Mutating an antibody Fv against a TTHB210-like domain-containing protein

The Fv covered a mixed surface on its target, a TTHB210-like domain-containing protein. The site took in the N-terminal segment, a largely hydrophobic loop with accessible backbone, a proline in a nearby helix, and a loop bearing acidic side chains. Every structure and effect described here was computed, not measured.

Target sequence: MVGVLAQQAGEKAKRLGLPEGTVQLTPCVPGMGEHWAKPSDLPFGPIYGVMGEKVVFVEIMVSQTDFAAGKSWTEVLRPLKGYAIDHVDMEFLPKGHEGYEVPHYDIHAYFVSHTDHTKYCP

Starting Fv: VH: QITLKESGPTLVKPTQTLTLTCTVSGFSVTDYIMNWIRQPPGKALEWLGVIYLADQKFYNAAFMSRLTITKDNSKNQVVLTMNNMDPVDTATYYCARNRARRISRTIAYWGQGTLVTVSS VL: DIQMTQSPSSLSASVGDRVTITCKASQDISSSLAWYQQKPGKAPKLLIYDASTRFTGVPDRFSGSGYGTDFTFTISSLQPEDIATYFCQQYKDYPYTFGQGTKLEIK

Predicted structure:
Amino acid sequence: MVGVLAQQAGEKAKRLGLPEGTVQLTPCVPGMGEHWAKPSDLPFGPIYGVMGEKVVFVEIMVSQTDFAAGKSWTEVLRPLKGYAIDHVDMEFLPKGHEGYEVPHYDIHAYFVSHTDHTKYCP
Amino acid sequence: QITLKESGPTLVKPTQTLTLTCTVSGFSVTDYIMNWIRQPPGKALEWLGVIYLADQKFYNAAFMSRLTITKDNSKNQVVLTMNNMDPVDTATYYCARNRARRISRTIAYWGQGTLVTVSS
Amino acid sequence: DIQMTQSPSSLSASVGDRVTITCKASQDISSSLAWYQQKPGKAPKLLIYDASTRFTGVPDRFSGSGYGTDFTFTISSLQPEDIATYFCQQYKDYPYTFGQGTKLEIK
């Protein structure tokens, strides 16, 4: 474990203030931006949205099974230092999406307006 | 029709540097996470390392001092360099792509593999 | 490093038999486990990921189960084309590690 520490967090991840070991997982996804996370935190999260040189959201993914079982999550979706939550989107995906194909909720805490992020990556 | 093809086969002498090039088609290396794995004859697979979309890398600590993974986006290639080769490094080397782009860490698409023989 | 121990190392079974292979992780890996099939001289093929999810195009006779440290791979009715070596692999933490394999033969 310790001997396989992330060799590079990437210069961009450090500039953005992302947690050590955070890597880019996707290109820009329409309406959201790039997805960045520590691989060991997946699939739950936190997952960070990135546009250019700004972090635009923090996200968690909660399976329908865990939600129905009454699982509780506390102190999640904490914004990075210097960011404030503008709004939260809670979206149910009954068949999931690429990379996580089970029924689940994507819960995005956006740091930018809804109008702005829906225009990302046309 | 996702394909990955490693260069080789390769014969190197002890202490020499191995360079393997993985050329892919059916997808762009800018969009997917890429791995290198090897299999010594008759032994279990050994994961060597991974390169992410923004060139961030994780290496297996056992090889970290002599291993470099890079990519050339314009040629759609991933390159493995391993210094100071030893006969125990004789193995079939594979490049491989993760199953999907988003949160998947599962390796799903493998090249055919290339034999690297290290002997005097 | 997380060690993966497979059992058995080899087995021989008849066409139509139910075959079970187990894999034990040295620490909790939740469901971050995959099963691969490897035929001689070929690269591994992904069969099962997330412990129990079949990869695209994988026949229904292949299944997986388990959570935490103990995992099971099952072929419900063995077919002649299933002769291969089967490996588990964890992807919870780096380095990714593989079981030593189970060589399956048809008698």

Binder residues are marked VH or VL, and unmarked residues belong to the target. Numbering runs sequentially along each chain. The starting Fv served as the first lead.

1. The predicted binding outcome for VH Q56M, compared with the starting Fv, was a large loss. In CDR-H2, the glutamine had rested against A9, G10 and V23 and hydrogen-bonded to the backbone of T22 and Q24. The mutant could not be placed reliably on the target, perhaps because methionine has similar reach but no amide to offer that backbone. The mutation was dropped.

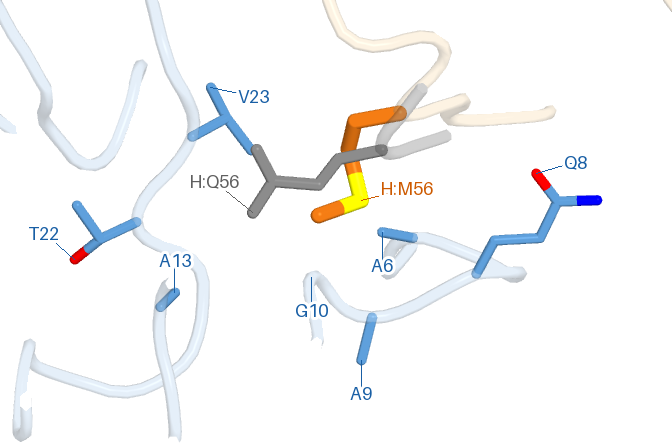
VH Q56M is shown near A9, G10, T22 and V23, with the old side chain gray, the new one orange and target residues blue. Here and below, any dashes link polar atoms that lie close in one sampled model; the description keeps to bonds found in a majority of the models.

2. With VH L53Y, binding was likely to be far poorer than for the current lead. This CDR-H2 leucine had lain along Q24, L25, T26 and P27. Tyrosine left the binding geometry uncertain, suggesting that its larger, rigid ring fitted that stretch badly. Leucine stayed.

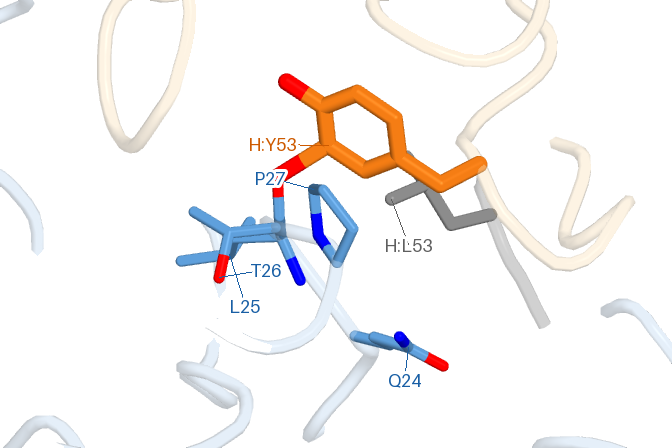
VH L53Y is shown beside Q24, L25, T26 and P27.

3. The VH Y52N design was predicted to bind much more loosely than the current lead. The CDR-H2 tyrosine had bridged V23, L25 and P39, a nonpolar patch that a small, polar asparagine would probably cover poorly. No dependable complex emerged, and the lead was unchanged.

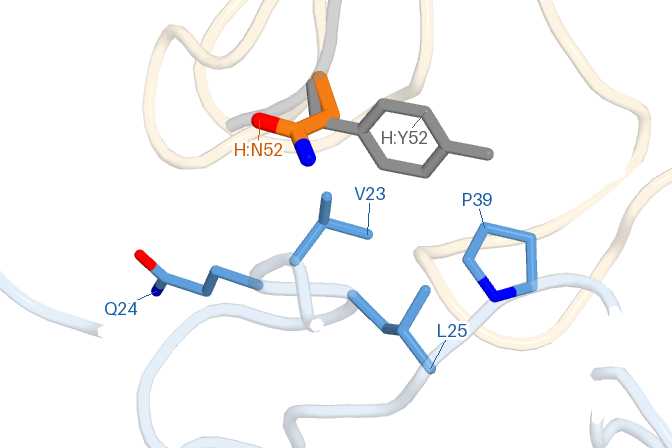
VH Y52N, laid onto the earlier design's pose, is shown with V23, Q24, L25 and P39.

4. Introducing VH R102G into CDR-H3 greatly raised predicted affinity. Arginine had contacted T26, H35 and H97, with a hydrogen bond to H35, whereas glycine only grazed L25 and T26. Elsewhere, VH A54 gained packing against Q24, and VH R101 against E98. Removing a bulky side chain may have let the surrounding loops settle closer, a reminder that a residue can make contacts and still be costly. This design became the current lead.

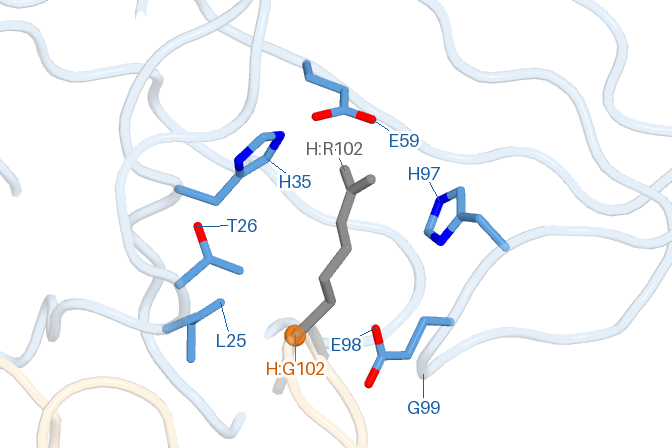
VH R102G is shown among L25, T26, H35, H97 and E98.

5. For VH I33V, the computed outcome against the current lead was a wash. Neither residue at this CDR-H1 position made a persistent target contact, which probably explains why trimming it mattered little. The mutation was not kept.

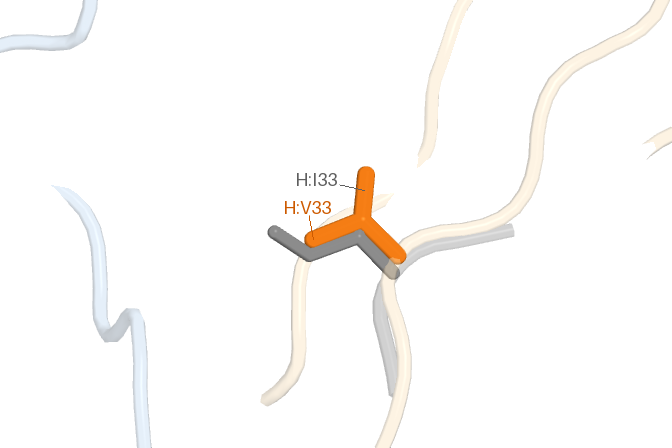
VH I33V is shown with no target residue close enough to draw.

6. With VH Y52F + VH L53H + VH K57N in CDR-H2, binding was expected to be far poorer. Phenylalanine held V23 and L25 but lost P39. Histidine kept T26 and P27 but gave up leucine's packing on Q24 and L25, along with a backbone hydrogen bond to Q24. Asparagine, like lysine, only skimmed the N-terminal segment. VL K92 gained a hydrogen bond to the S40 backbone, while VH I103 lost P43. Thinner hydrophobic coverage was a plausible cause, though no single mutation could be blamed. The current lead stood.

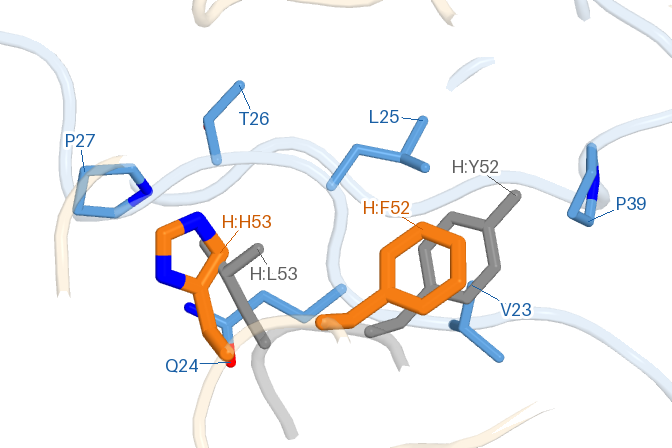
VH Y52F and VH L53H are shown with V23 through P27 and P39.

7. The VH K57E design was predicted to bind more loosely than the current lead and was set aside. Lysine had brushed L5 and Q8, and glutamate brushed A6. The mutation reversed a charge at the interface's edge, but such faint contacts did not explain the loss.

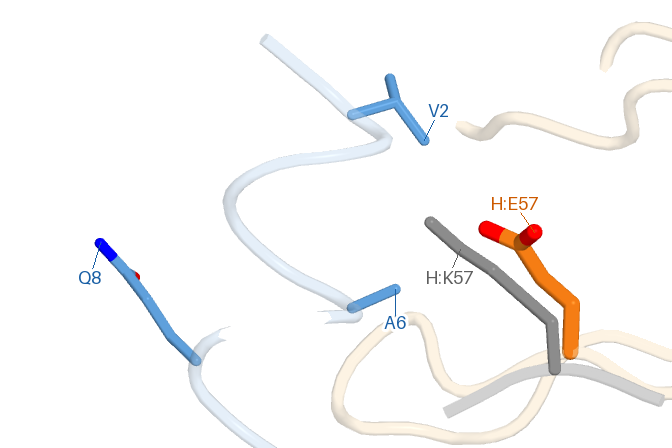
VH K57E is shown near V2, A6 and Q8.

8. Introducing VH R99N lowered modelled affinity. This CDR-H3 arginine had formed a salt bridge with E101, while the shorter, neutral asparagine found no lasting partner. VH R101 also lost its packing and backbone hydrogen bond with E98, and VH A54 lost Q24. New contacts arose (VH W47 with V4, VH R101 with P27, and a hydrogen bond from VL Y49 to E101) but apparently did not make up for the weakened hold on the acidic loop. Arginine was retained.

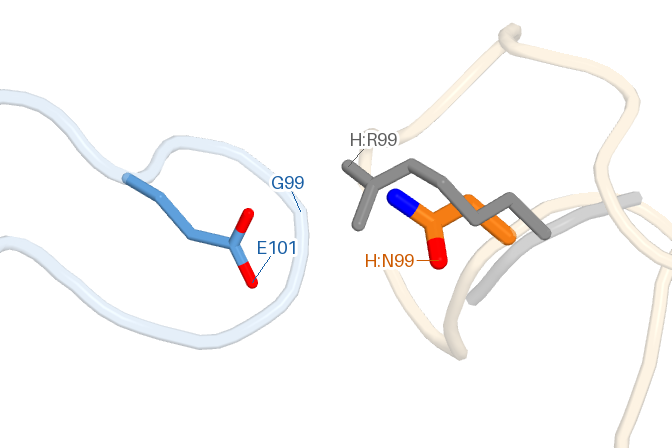
VH R99N is shown with G99 and E101.

9. The predicted outcome for VH R101N, relative to the current lead, was a gain. The salt bridge to E98 disappeared, but asparagine preserved the packing and backbone hydrogen bond there, added a hydrogen bond to the E98 backbone, and reached T26. Further along CDR-H3, VH G102 formed a backbone-to-backbone hydrogen bond with L25, and VH I103 traded L42, P43 and M61 for T26. Close hydrogen bonding seemed to suit this position better than a long, charged side chain. The design became the current lead.

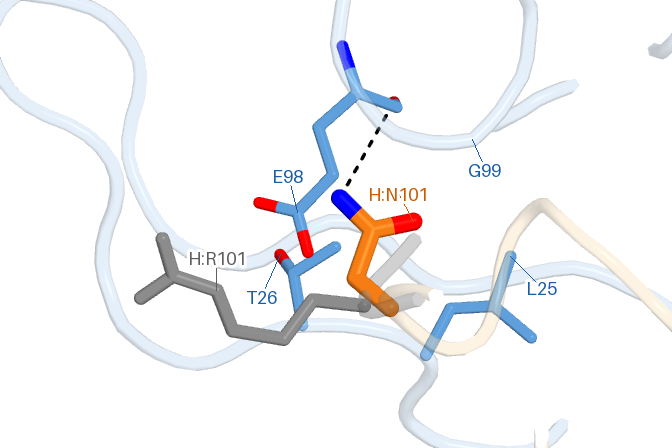
VH R101N is shown with L25, T26, E98 and G99.

10. With VH T30K in CDR-H1, binding was likely to be poorer. Neither side chain steadily touched the target, so the effect was presumably indirect. VH I103 regained L42, P43 and M61, but VH N101 lost T26, and VH Q56 lost both A9 and its hydrogen bond to the Q24 backbone. The mutation was discarded.

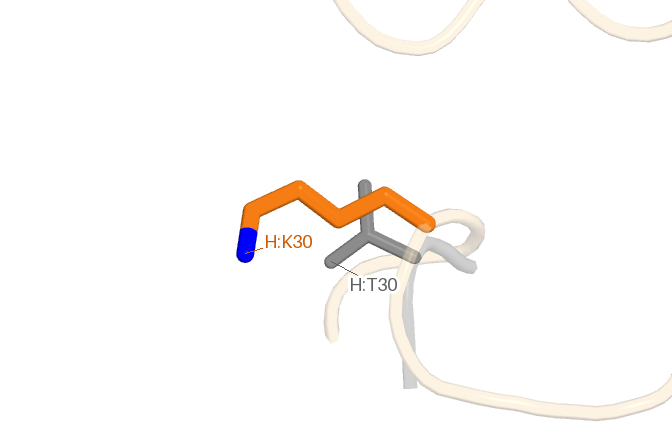
VH T30K is shown with no target residue within drawing distance.

11. The VH Y52D + VH F58V + VH S104I design was expected to bind far more loosely than the current lead. The tyrosine had covered V23, L25 and P39, the CDR-H2 phenylalanine V4, V23 and P39, and the CDR-H3 serine G99. The mutant's placement was too uncertain to read new contacts. Stripping both rings from one hydrophobic patch may have been responsible, but the three effects could not be separated. None was carried forward.

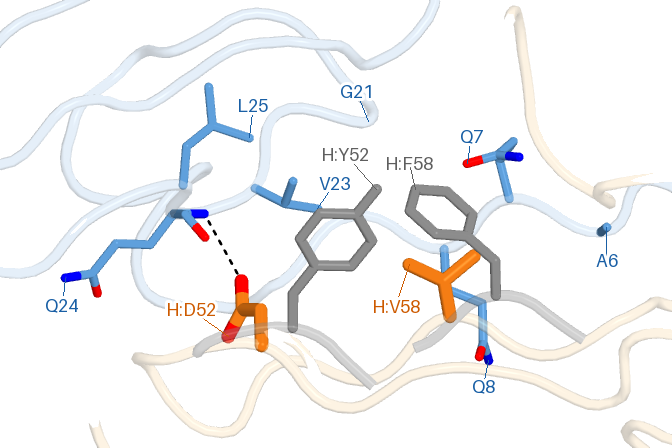
VH Y52D and VH F58V are shown near A6, G21, V23 and L25.

12. Introducing VH Q56W sharply lowered predicted affinity. Glutamine had touched A9 and V23 and hydrogen-bonded to the Q24 backbone, whereas tryptophan gave no trustworthy arrangement. Together with the methionine result, this suggested a preference for a modestly sized polar side chain. Glutamine stayed.

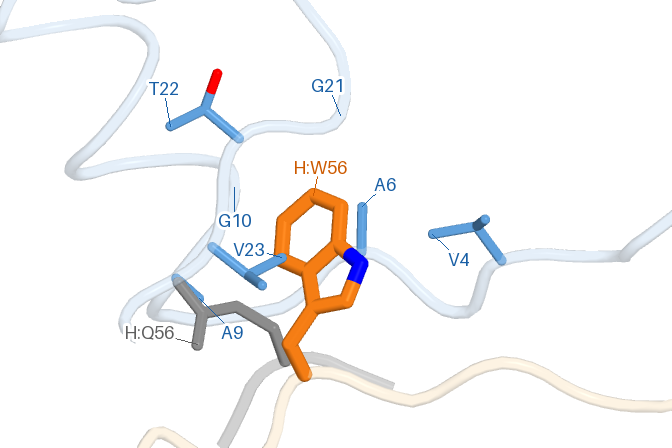
VH Q56W is shown with A9, G10, T22 and V23.

13. For VH D31F + VH D55E + VL P95A, the computed outcome against the current lead was a gain. In CDR-H1, phenylalanine met P27 as aspartate had, perhaps offering the proline ring a better nonpolar partner. In CDR-H2, glutamate just reached A9, where aspartate had lacked a stable contact. In CDR-L3, alanine gave up proline's contacts with G3 and V4. VL Y94 gained packing and a hydrogen bond at the G21 backbone, and VL K92 bonded to the S40 backbone. Meanwhile, P39 lost its packing with VH F58 and its backbone hydrogen bond with VH R105. No mutation could be credited alone, and all three entered the lead.

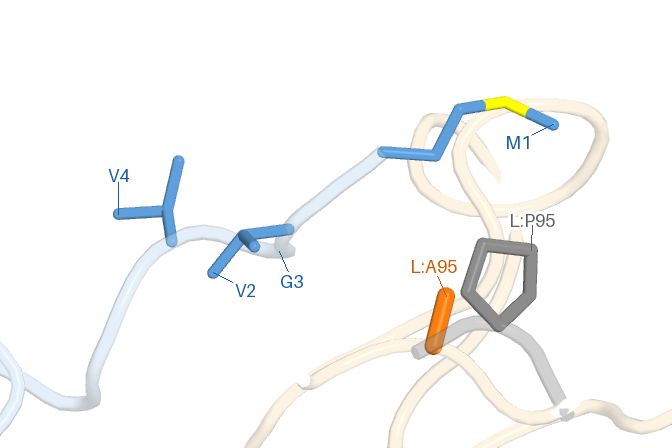
VL P95A is shown beside M1, V2, G3 and V4.

14. With VH L53S + VH K57Y + VH R105L, binding was likely to be far poorer. The original leucine had lined Q24 through P27, the lysine had grazed L5 and A6, and the CDR-H3 arginine had leaned on P39. No well-defined complex resulted. Losing the leucine's fit would agree with earlier designs, but it was not isolated here. The current lead remained.

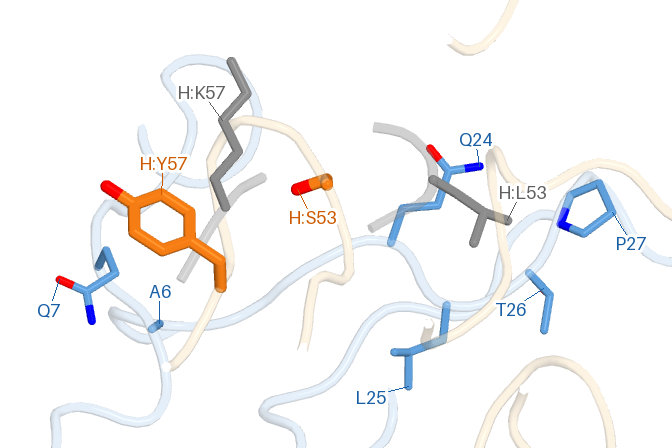
VH L53S and VH K57Y are shown with A6, Q7 and Q24 through P27.

The best design overall was design 13, carrying VH D31F + VH D55E + VH R101N + VH R102G + VL P95A. It had a confidently modelled interface and was predicted to bind far better than the start.

Final Fv: VH: QITLKESGPTLVKPTQTLTLTCTVSGFSVTFYIMNWIRQPPGKALEWLGVIYLAEQKFYNAAFMSRLTITKDNSKNQVVLTMNNMDPVDTATYYCARNRANGISRTIAYWGQGTLVTVSS VL: DIQMTQSPSSLSASVGDRVTITCKASQDISSSLAWYQQKPGKAPKLLIYDASTRFTGVPDRFSGSGYGTDFTFTISSLQPEDIATYFCQQYKDYAYTFGQGTKLEIK

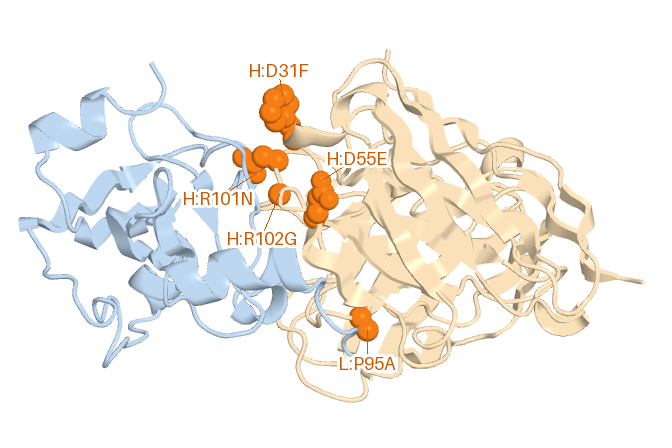
The final complex is shown with the target pale blue, the binder pale orange and side chains that differ from the start as orange spheres.

For this target, the predictions favored a hydrophobic CDR-H2 face over V23 through P27 and P39: tyrosine at VH 52, leucine at VH 53 and, less certainly, phenylalanine at VH 58, with a polar glutamine at VH 56. In CDR-H3, they favored arginine at VH 99 to pair with E101, asparagine at VH 101 to hydrogen-bond with E98, and glycine at VH 102 against the L25 backbone. VL K92 and VL Y94 added bonds to target backbone, while VH F31, VH E55 and VL A95 were supported only as a set. The predictions argued against small polar residues at VH 52, a bulky ring at VH 53, hydrophobic replacements at VH 56 and arginine at VH 102. They also disfavored VH K57E and VH T30K, although those positions made little or no contact.